Antibody Fv variants against a Bradyrhizobium tRNA 5-methylaminomethyl-2-thiouridine synthase

The target is tRNA 5-methylaminomethyl-2-thiouridine synthase from Bradyrhizobium, or possibly one domain of it.

Target sequence: MHIYQFHIAGLRPFHDREGMELPDAETAWAEALRLVRDIEGSLQPGESWSLDVVEDGTTIFRISLATEDLRIRRGSGPATTMTRSKTL

The site spans helix, strand and loop residues, mixing charged and hydrophobic side chains. The binder is an antibody Fv of 231 residues.

Starting design: VH: EVQLVQSGAEVKKPGSSVKVSCKASGGSFNLLNISWVRQAPGQGLEWMGVILPLLGIINYAQKFQGRVTITADESTSTAYMELSSLRSEDTAVYYCARFRLESKKLESWGQGTLVTVSS VL: NFMLTQPHSVSESPGKTVTISCTRSSGSIGSNDFQWYQQRPGSAPTTVIYENSNRPSGVPDRFSGSIDSSSNSASLTISGLKTEDEADYYCQSGDNSPPSAVFGGGTKLTVL

Binder residues carry the prefix H: for the heavy chain or L: for the light chain, and residues without a prefix belong to the target. Numbering runs sequentially along each chain and follows no antibody scheme. Every structure and binding effect described here is a computed prediction, with no measurement behind it. Each candidate is made from, and compared with, the best design so far, called the incumbent.

Candidate 1. For the H:L54->Y variant, in CDR-H2, predicted affinity rises sharply relative to the starting design. The start cannot be placed reliably on the target, so the leucine has no contacts to compare. The tyrosine lies against I8, R12, F14 and I39. Its side chain hydrogen-bonds to the backbone of R12, and its own backbone bonds to R12 as well. A ring with a polar tip plausibly suits this largely hydrophobic patch edged by backbone. This candidate becomes the incumbent.

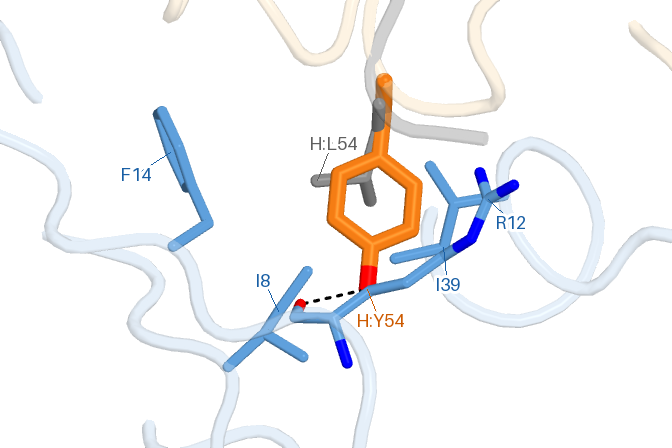
H:L54->Y with target residues I8, R12, F14 and I39, showing the old side chain in gray, the new one in orange and the target's residues in blue. The close-ups each come from a single predicted structure, whose polar contacts are dashed; the text follows the consensus of the predictions, so the two can differ.

Candidate 2. The model estimates that H:G27->E, in CDR-H1, diminishes binding. The glycine only grazes E18, G19 and M20. The glutamate rests on M20 but brings its negative charge near E31. Elsewhere, backbone hydrogen bonds from H:F29 to E18 and from H:Y54 to R12 disappear, as does the salt bridge between H:E102 and R37. Charge repulsion may be shifting the whole interface. The incumbent stays.

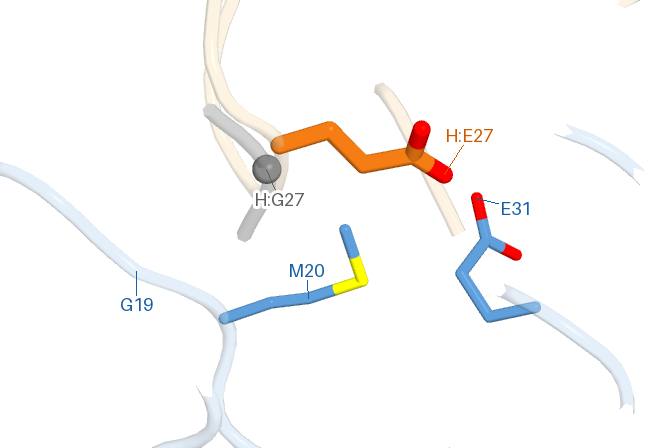
H:G27->E with target residues G19, M20 and E31.

Candidate 3. The expectation is that H:R100->F, in CDR-H3, leaves binding about unchanged. The arginine forms a salt bridge with D38 while leaning on R34, which is also positive. Phenylalanine keeps the R34 contact without the repulsion but gives up the bridge. Meanwhile H:R98 loses its own bridge to D38 and comes near R34, and H:S28 gains a hydrogen bond to the G19 backbone. Gains and losses seem to cancel, and the mutation is not kept.

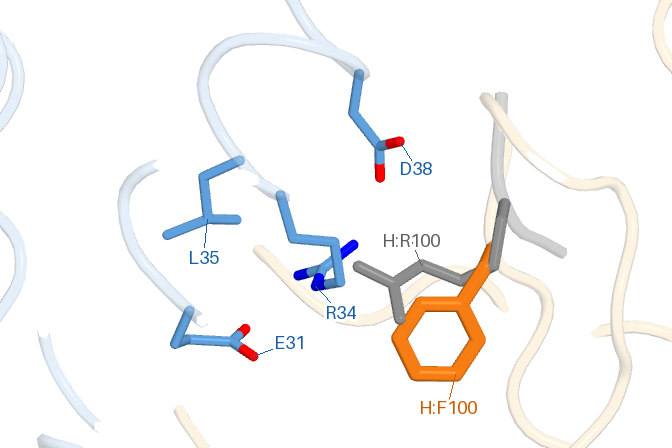
H:R100->F with target residues E31, R34, L35 and D38.

Candidate 4. If H:Y54->M goes ahead, the incumbent is predicted to remain the better binder. Methionine still touches R12, F14 and I39 and keeps its backbone hydrogen bond to R12. However, it misses I8 and has no hydroxyl to offer the R12 backbone. A flexible chain probably fills the patch less well than the ring, and new links from H:S28 to G19 and from H:R100 to E31 do not make up the difference.

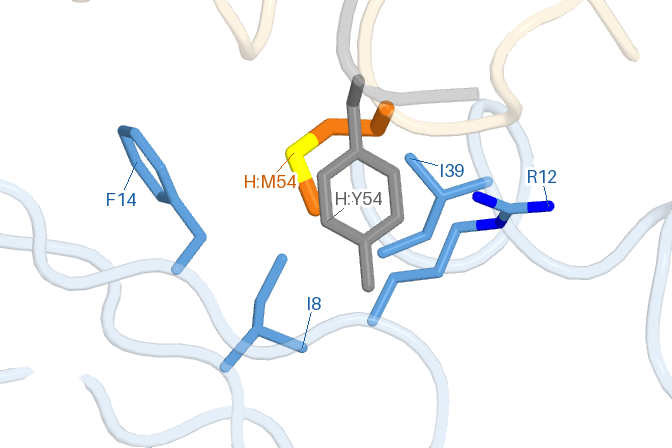
H:Y54->M with target residues I8, R12, F14 and I39.

Candidate 5. Modeling suggests that, upon H:F29->H in CDR-H1, the binder loses a great deal of affinity. The phenylalanine meets the target only through a backbone hydrogen bond to E18. Histidine holds no lasting contact, although H:L55 now reaches S42. These changes hardly account for so large a drop. Possibly the hydrophobic ring supports the loop from within, a job that polar histidine does poorly. H:F29 stays.

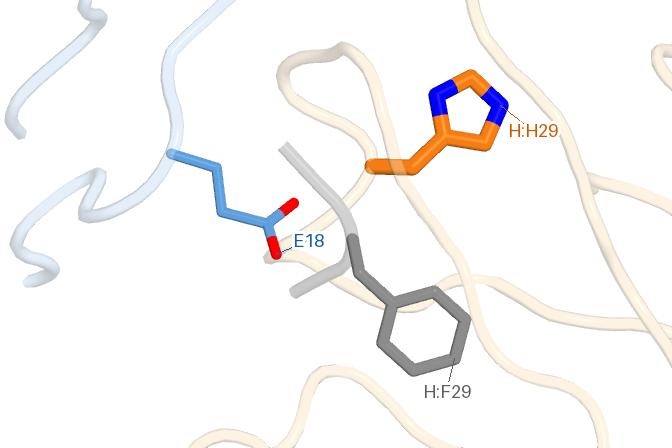
H:F29->H with target residue E18.

Candidate 6. The predicted binding verdict on H:R100->E: worsened. Glutamate still lies against R34 and forms a salt bridge with R37, but it puts a negative charge beside D38, the arginine's former partner. The bridges from H:R98 to D38 and from H:E102 to R37 break, while H:E1 and H:S28 gain contacts. Because this helical surface carries both signs of charge, reversing the binder's charge appears to trade one repulsion for another while upsetting neighboring pairs. The incumbent holds.

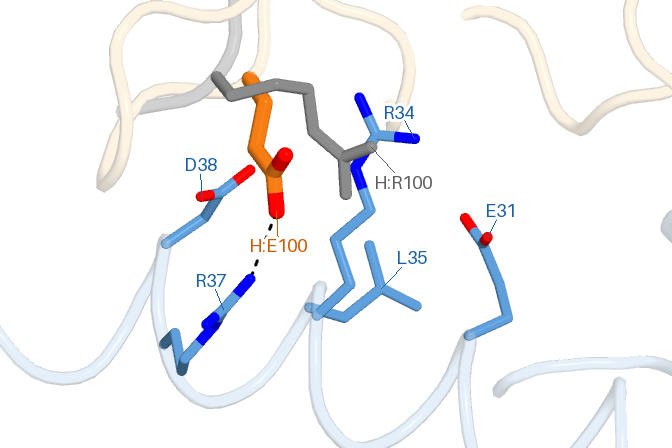
H:R100->E with target residues E31, R34, L35, R37 and D38.

Candidate 7. For the H:Y54->E variant, computed affinity falls steeply relative to the incumbent. The model no longer settles on a trustworthy binding arrangement, so no contacts can be assigned to the glutamate. The tyrosine covers I8, F14 and I39, and burying a carboxylate among such side chains is likely to be costly, even with positive R12 nearby. The mutation is dropped.

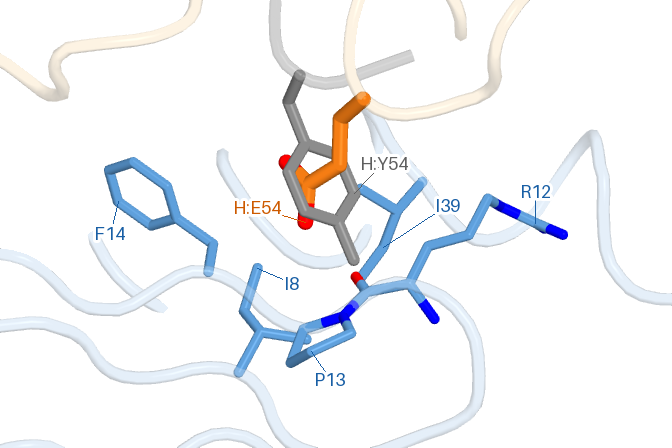
H:Y54->E with target residues I8, R12, P13, F14 and I39.

Candidate 8. By the model's estimate, H:R98->N, at the base of CDR-H3, reduces binding. The arginine forms salt bridges with E31 and D38, whereas the shorter, neutral asparagine makes no persistent contact. H:E102 gains a backbone hydrogen bond to D38, and H:L55 loses its backbone bond to R12. Engaging these acidic residues seems to take length and positive charge, and the incumbent keeps its arginine.

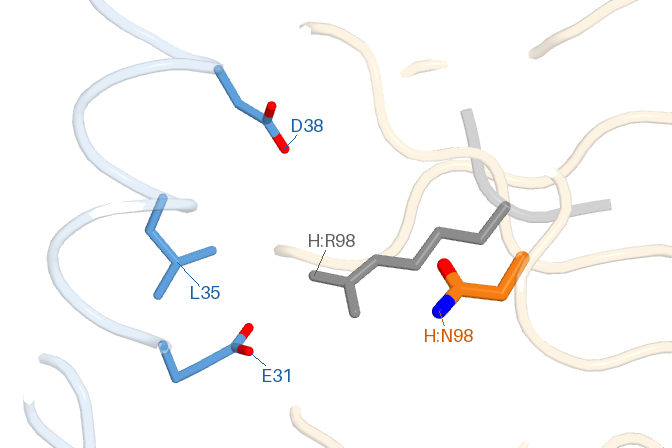
H:R98->N with target residues E31, L35 and D38.

Candidate 9. The prediction is that H:Y54->T greatly weakens binding. As with glutamate, no dependable complex emerges. Threonine has a hydroxyl, but its short, branched side chain presumably cannot span I8, F14 and I39 or carry that hydroxyl to the R12 backbone as tyrosine does. Sharing a functional group counts for little without the reach to place it. H:Y54 remains.

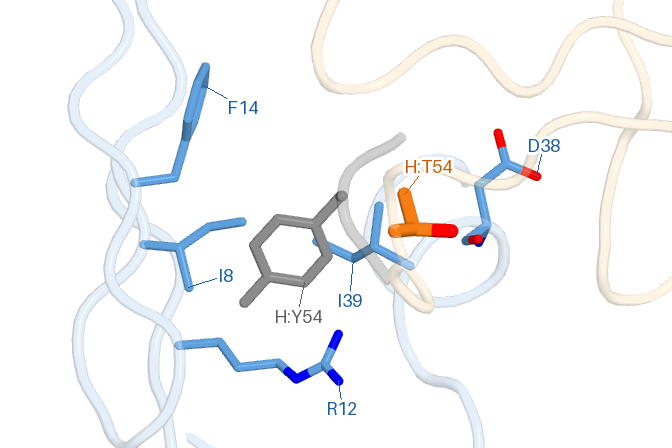
H:Y54->T, with the variant laid onto the earlier design's pose, beside target residues I8, R12, F14, D38 and I39.

Candidate 10. If H:E102->Y goes ahead in CDR-H3, the incumbent is expected to be outperformed as a binder. The glutamate lies along R37 and forms a salt bridge with it. Tyrosine keeps the packing, loses the bridge and adds a backbone hydrogen bond to D38. Elsewhere H:E1 bonds to the E21 backbone, H:S28 bonds to the G19 backbone and H:R100 pairs with E31, while H:R98 releases D38. Aromatic rings often sit well against arginine, which may outweigh the lost charge pair. This candidate becomes the incumbent.

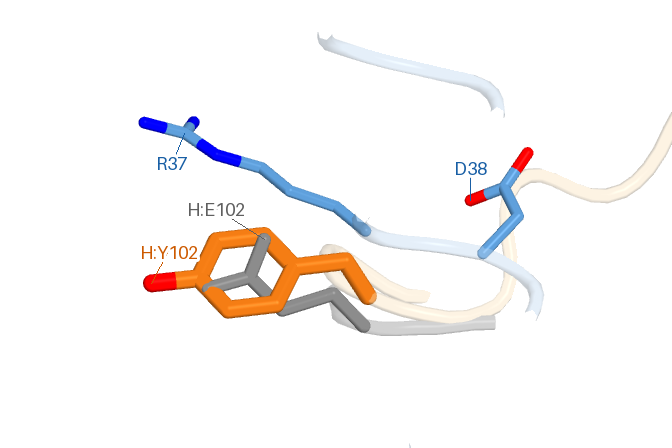
H:E102->Y with target residues R37 and D38.

Candidate 11. Modeling suggests that, upon H:G56->D in CDR-H2, the binder roughly retains its affinity. Glycine and aspartate alike only brush R12. No salt bridge forms despite the opposite charges, and H:L55 loses its backbone hydrogen bond to R12. The position appears too peripheral for the added charge to help, and the mutation is not carried forward.

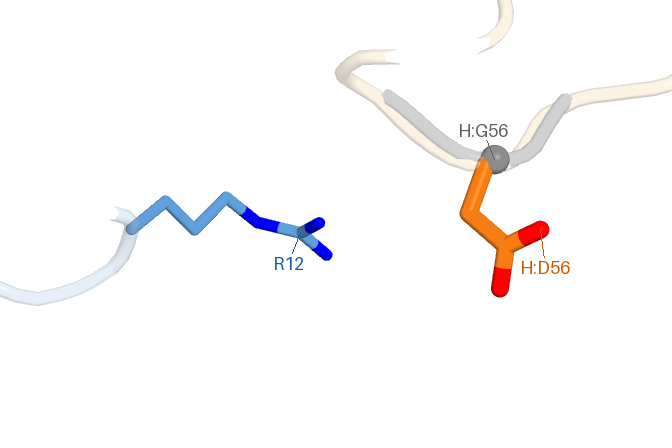
H:G56->D with target residue R12.

Candidate 12. The computed verdict on H:R98->Y is that binding worsens. In this incumbent the arginine's salt bridge is with E31, which the tyrosine merely skims. A small neutral residue and a large one have now each fallen short here, suggesting that bulk cannot stand in for positive charge. The incumbent is unchanged.

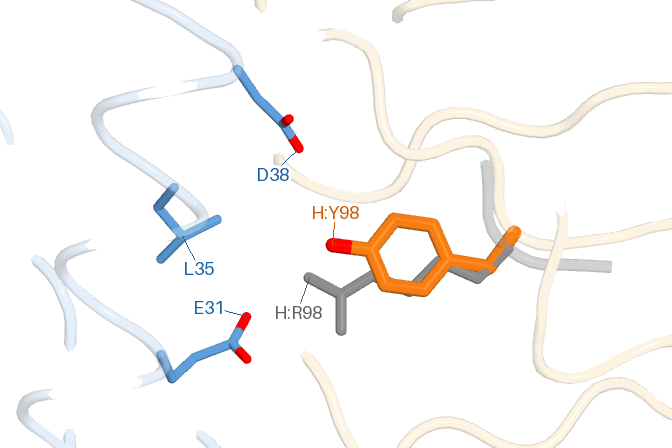
H:R98->Y with target residues E31, L35 and D38.

Candidate 13. For the H:Y54->L variant, which restores the starting residue, predicted affinity falls far below the incumbent's. Leucine touches F14 and I39 but loses I8 and all of the packing and hydrogen bonding with R12. The backbone bond from H:Y102 to D38 also goes. Hydrophobicity alone seems insufficient for this patch, even with H:Y102 in place. H:Y54 is retained.

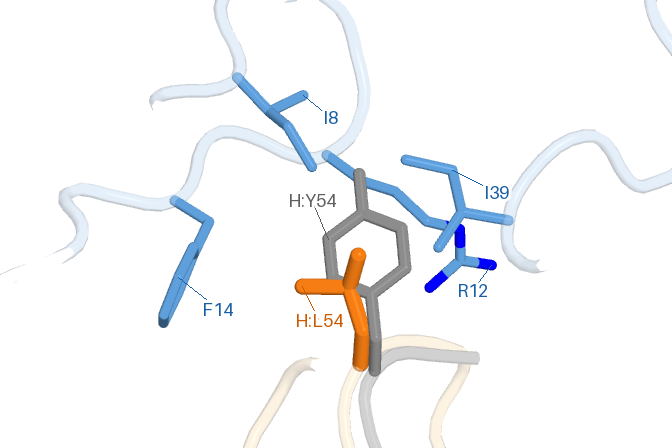
H:Y54->L with target residues I8, R12, F14 and I39.

Candidate 14. The model estimates that H:F29->I does not appreciably change binding. Isoleucine loses the backbone hydrogen bond to E18 and has no stable target contact. H:S28 and H:S77 also lose hydrogen bonds, while H:N33 and H:R98 gain links to D38 and H:L55 meets G41. Histidine loses the same E18 bond and fares far worse, so hydrophobic character probably matters more here than that bond does. The incumbent stays.

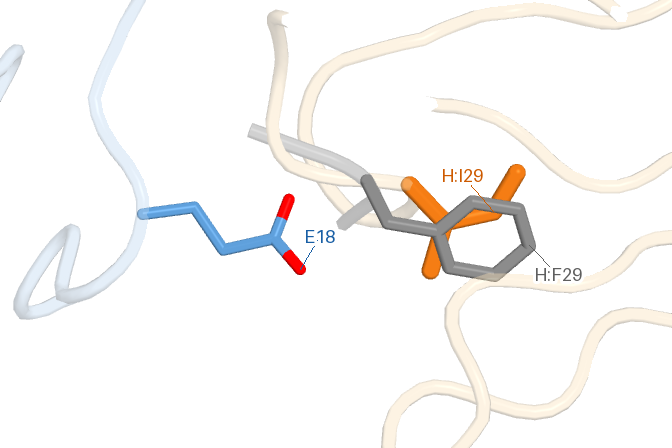
H:F29->I with target residue E18.

Candidate 15. The expectation is that H:R100->F, now made alongside H:Y102, strengthens binding. The arginine bridges to E31 and D38 but crowds the like charge of R34, whereas phenylalanine simply rests on R34. H:Y102 now reaches R34 too, and H:N33 hydrogen-bonds to D38, although H:R98 nears R34 and H:L55 loses its backbone bond to R12. The same mutation is neutral in candidate 3, which differs only at heavy position 102, so the rings may cooperate around R34. This candidate becomes the incumbent.

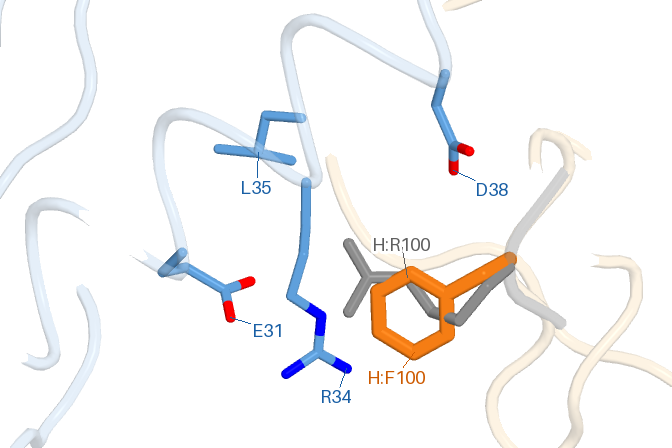
H:R100->F with target residues E31, R34, L35 and D38.

Candidate 16. If H:Y54->W goes ahead, the model expects the incumbent to be the better binder. Tryptophan covers I8, R12, F14 and I39 as tyrosine does, but the hydrogen bond to the R12 backbone is missing. Added packing between H:Y102 and D38 does not compensate. This points to a role for the tyrosine hydroxyl, though the larger ring may also fit less comfortably. The mutation is set aside.

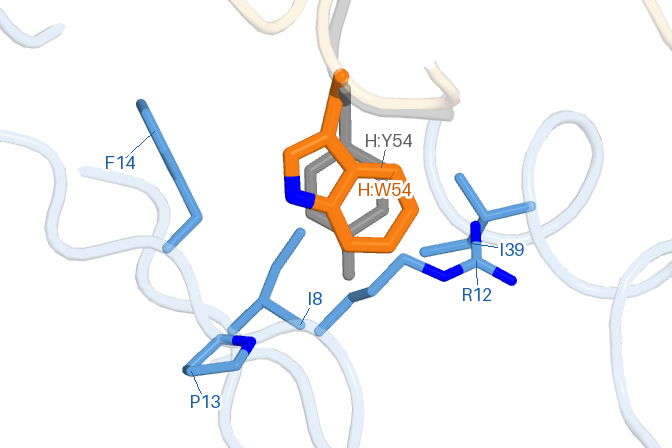
H:Y54->W with target residues I8, R12, P13, F14 and I39.

Candidate 17. Modeling suggests that, upon L:E51->P in CDR-L2, the binder keeps about the same affinity. The glutamate forms a salt bridge with R37, while proline makes no sustained contact, and H:Y102 slips off R34. The bridge apparently contributes little, as is common when water competes for the charges. The incumbent keeps L:E51.

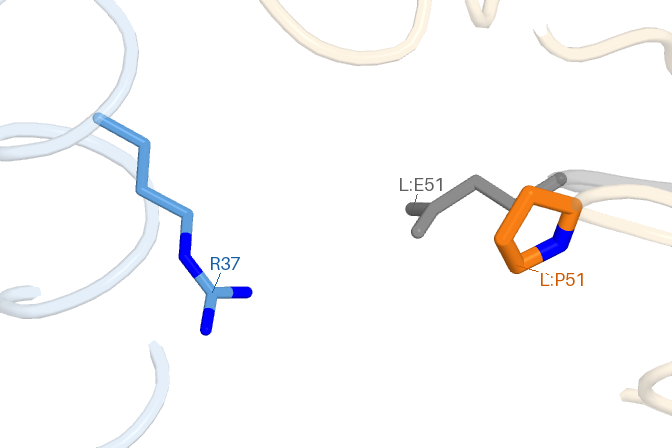
L:E51->P with target residue R37.

Candidate 18. The predicted binding verdict on H:N33->S, in CDR-H1: improved. The asparagine hydrogen-bonds to D38, which serine scarcely reaches. H:F100 now settles against D38 and H:L55 against I39, while the bond from H:S28 to G19 and the bridge from L:E51 to R37 are lost. The smaller side chain may let its neighbors pack closer, though its own contacts do not explain the gain. The mutation is kept.

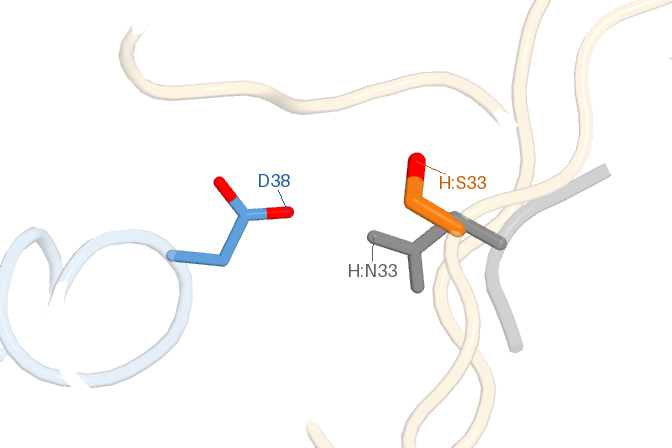
H:N33->S with target residue D38.

Candidate 18 is the best design overall. It carries H:N33->S, H:L54->Y, H:R100->F and H:E102->Y, has a confidently modeled interface, and is predicted to bind far better than the start.

Final design: VH: EVQLVQSGAEVKKPGSSVKVSCKASGGSFNLLSISWVRQAPGQGLEWMGVILPYLGIINYAQKFQGRVTITADESTSTAYMELSSLRSEDTAVYYCARFFLYSKKLESWGQGTLVTVSS VL: NFMLTQPHSVSESPGKTVTISCTRSSGSIGSNDFQWYQQRPGSAPTTVIYENSNRPSGVPDRFSGSIDSSSNSASLTISGLKTEDEADYYCQSGDNSPPSAVFGGGTKLTVL

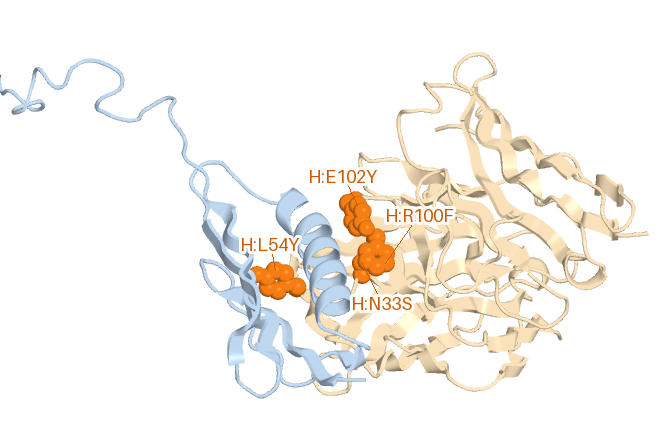
The whole final complex, with the target in pale blue, the binder in pale orange and the side chains that differ from the start as orange spheres.

Against this target, the predictions favor an interface carried by the heavy chain. The clearest preference is for H:Y54, with its ring on I8, R12, F14 and I39 and its hydroxyl at the R12 backbone. Methionine and tryptophan are poorer there, and leucine, threonine and glutamate far poorer. Along the helix, the predictions favor positive H:R98 opposite E31, and aromatic H:F100 and H:Y102 together against R34, R37 and D38. Nearby, small H:S33 is preferred to asparagine. Heavy position 29 appears to need a hydrophobic side chain, either phenylalanine or isoleucine.

The predictions argue against glutamate at heavy positions 27 and 100, where it approaches E31 or D38, against histidine at heavy position 29, and against removing the charge of H:R98. Adding a charge at H:G56 or removing the one at L:E51 makes little computed difference.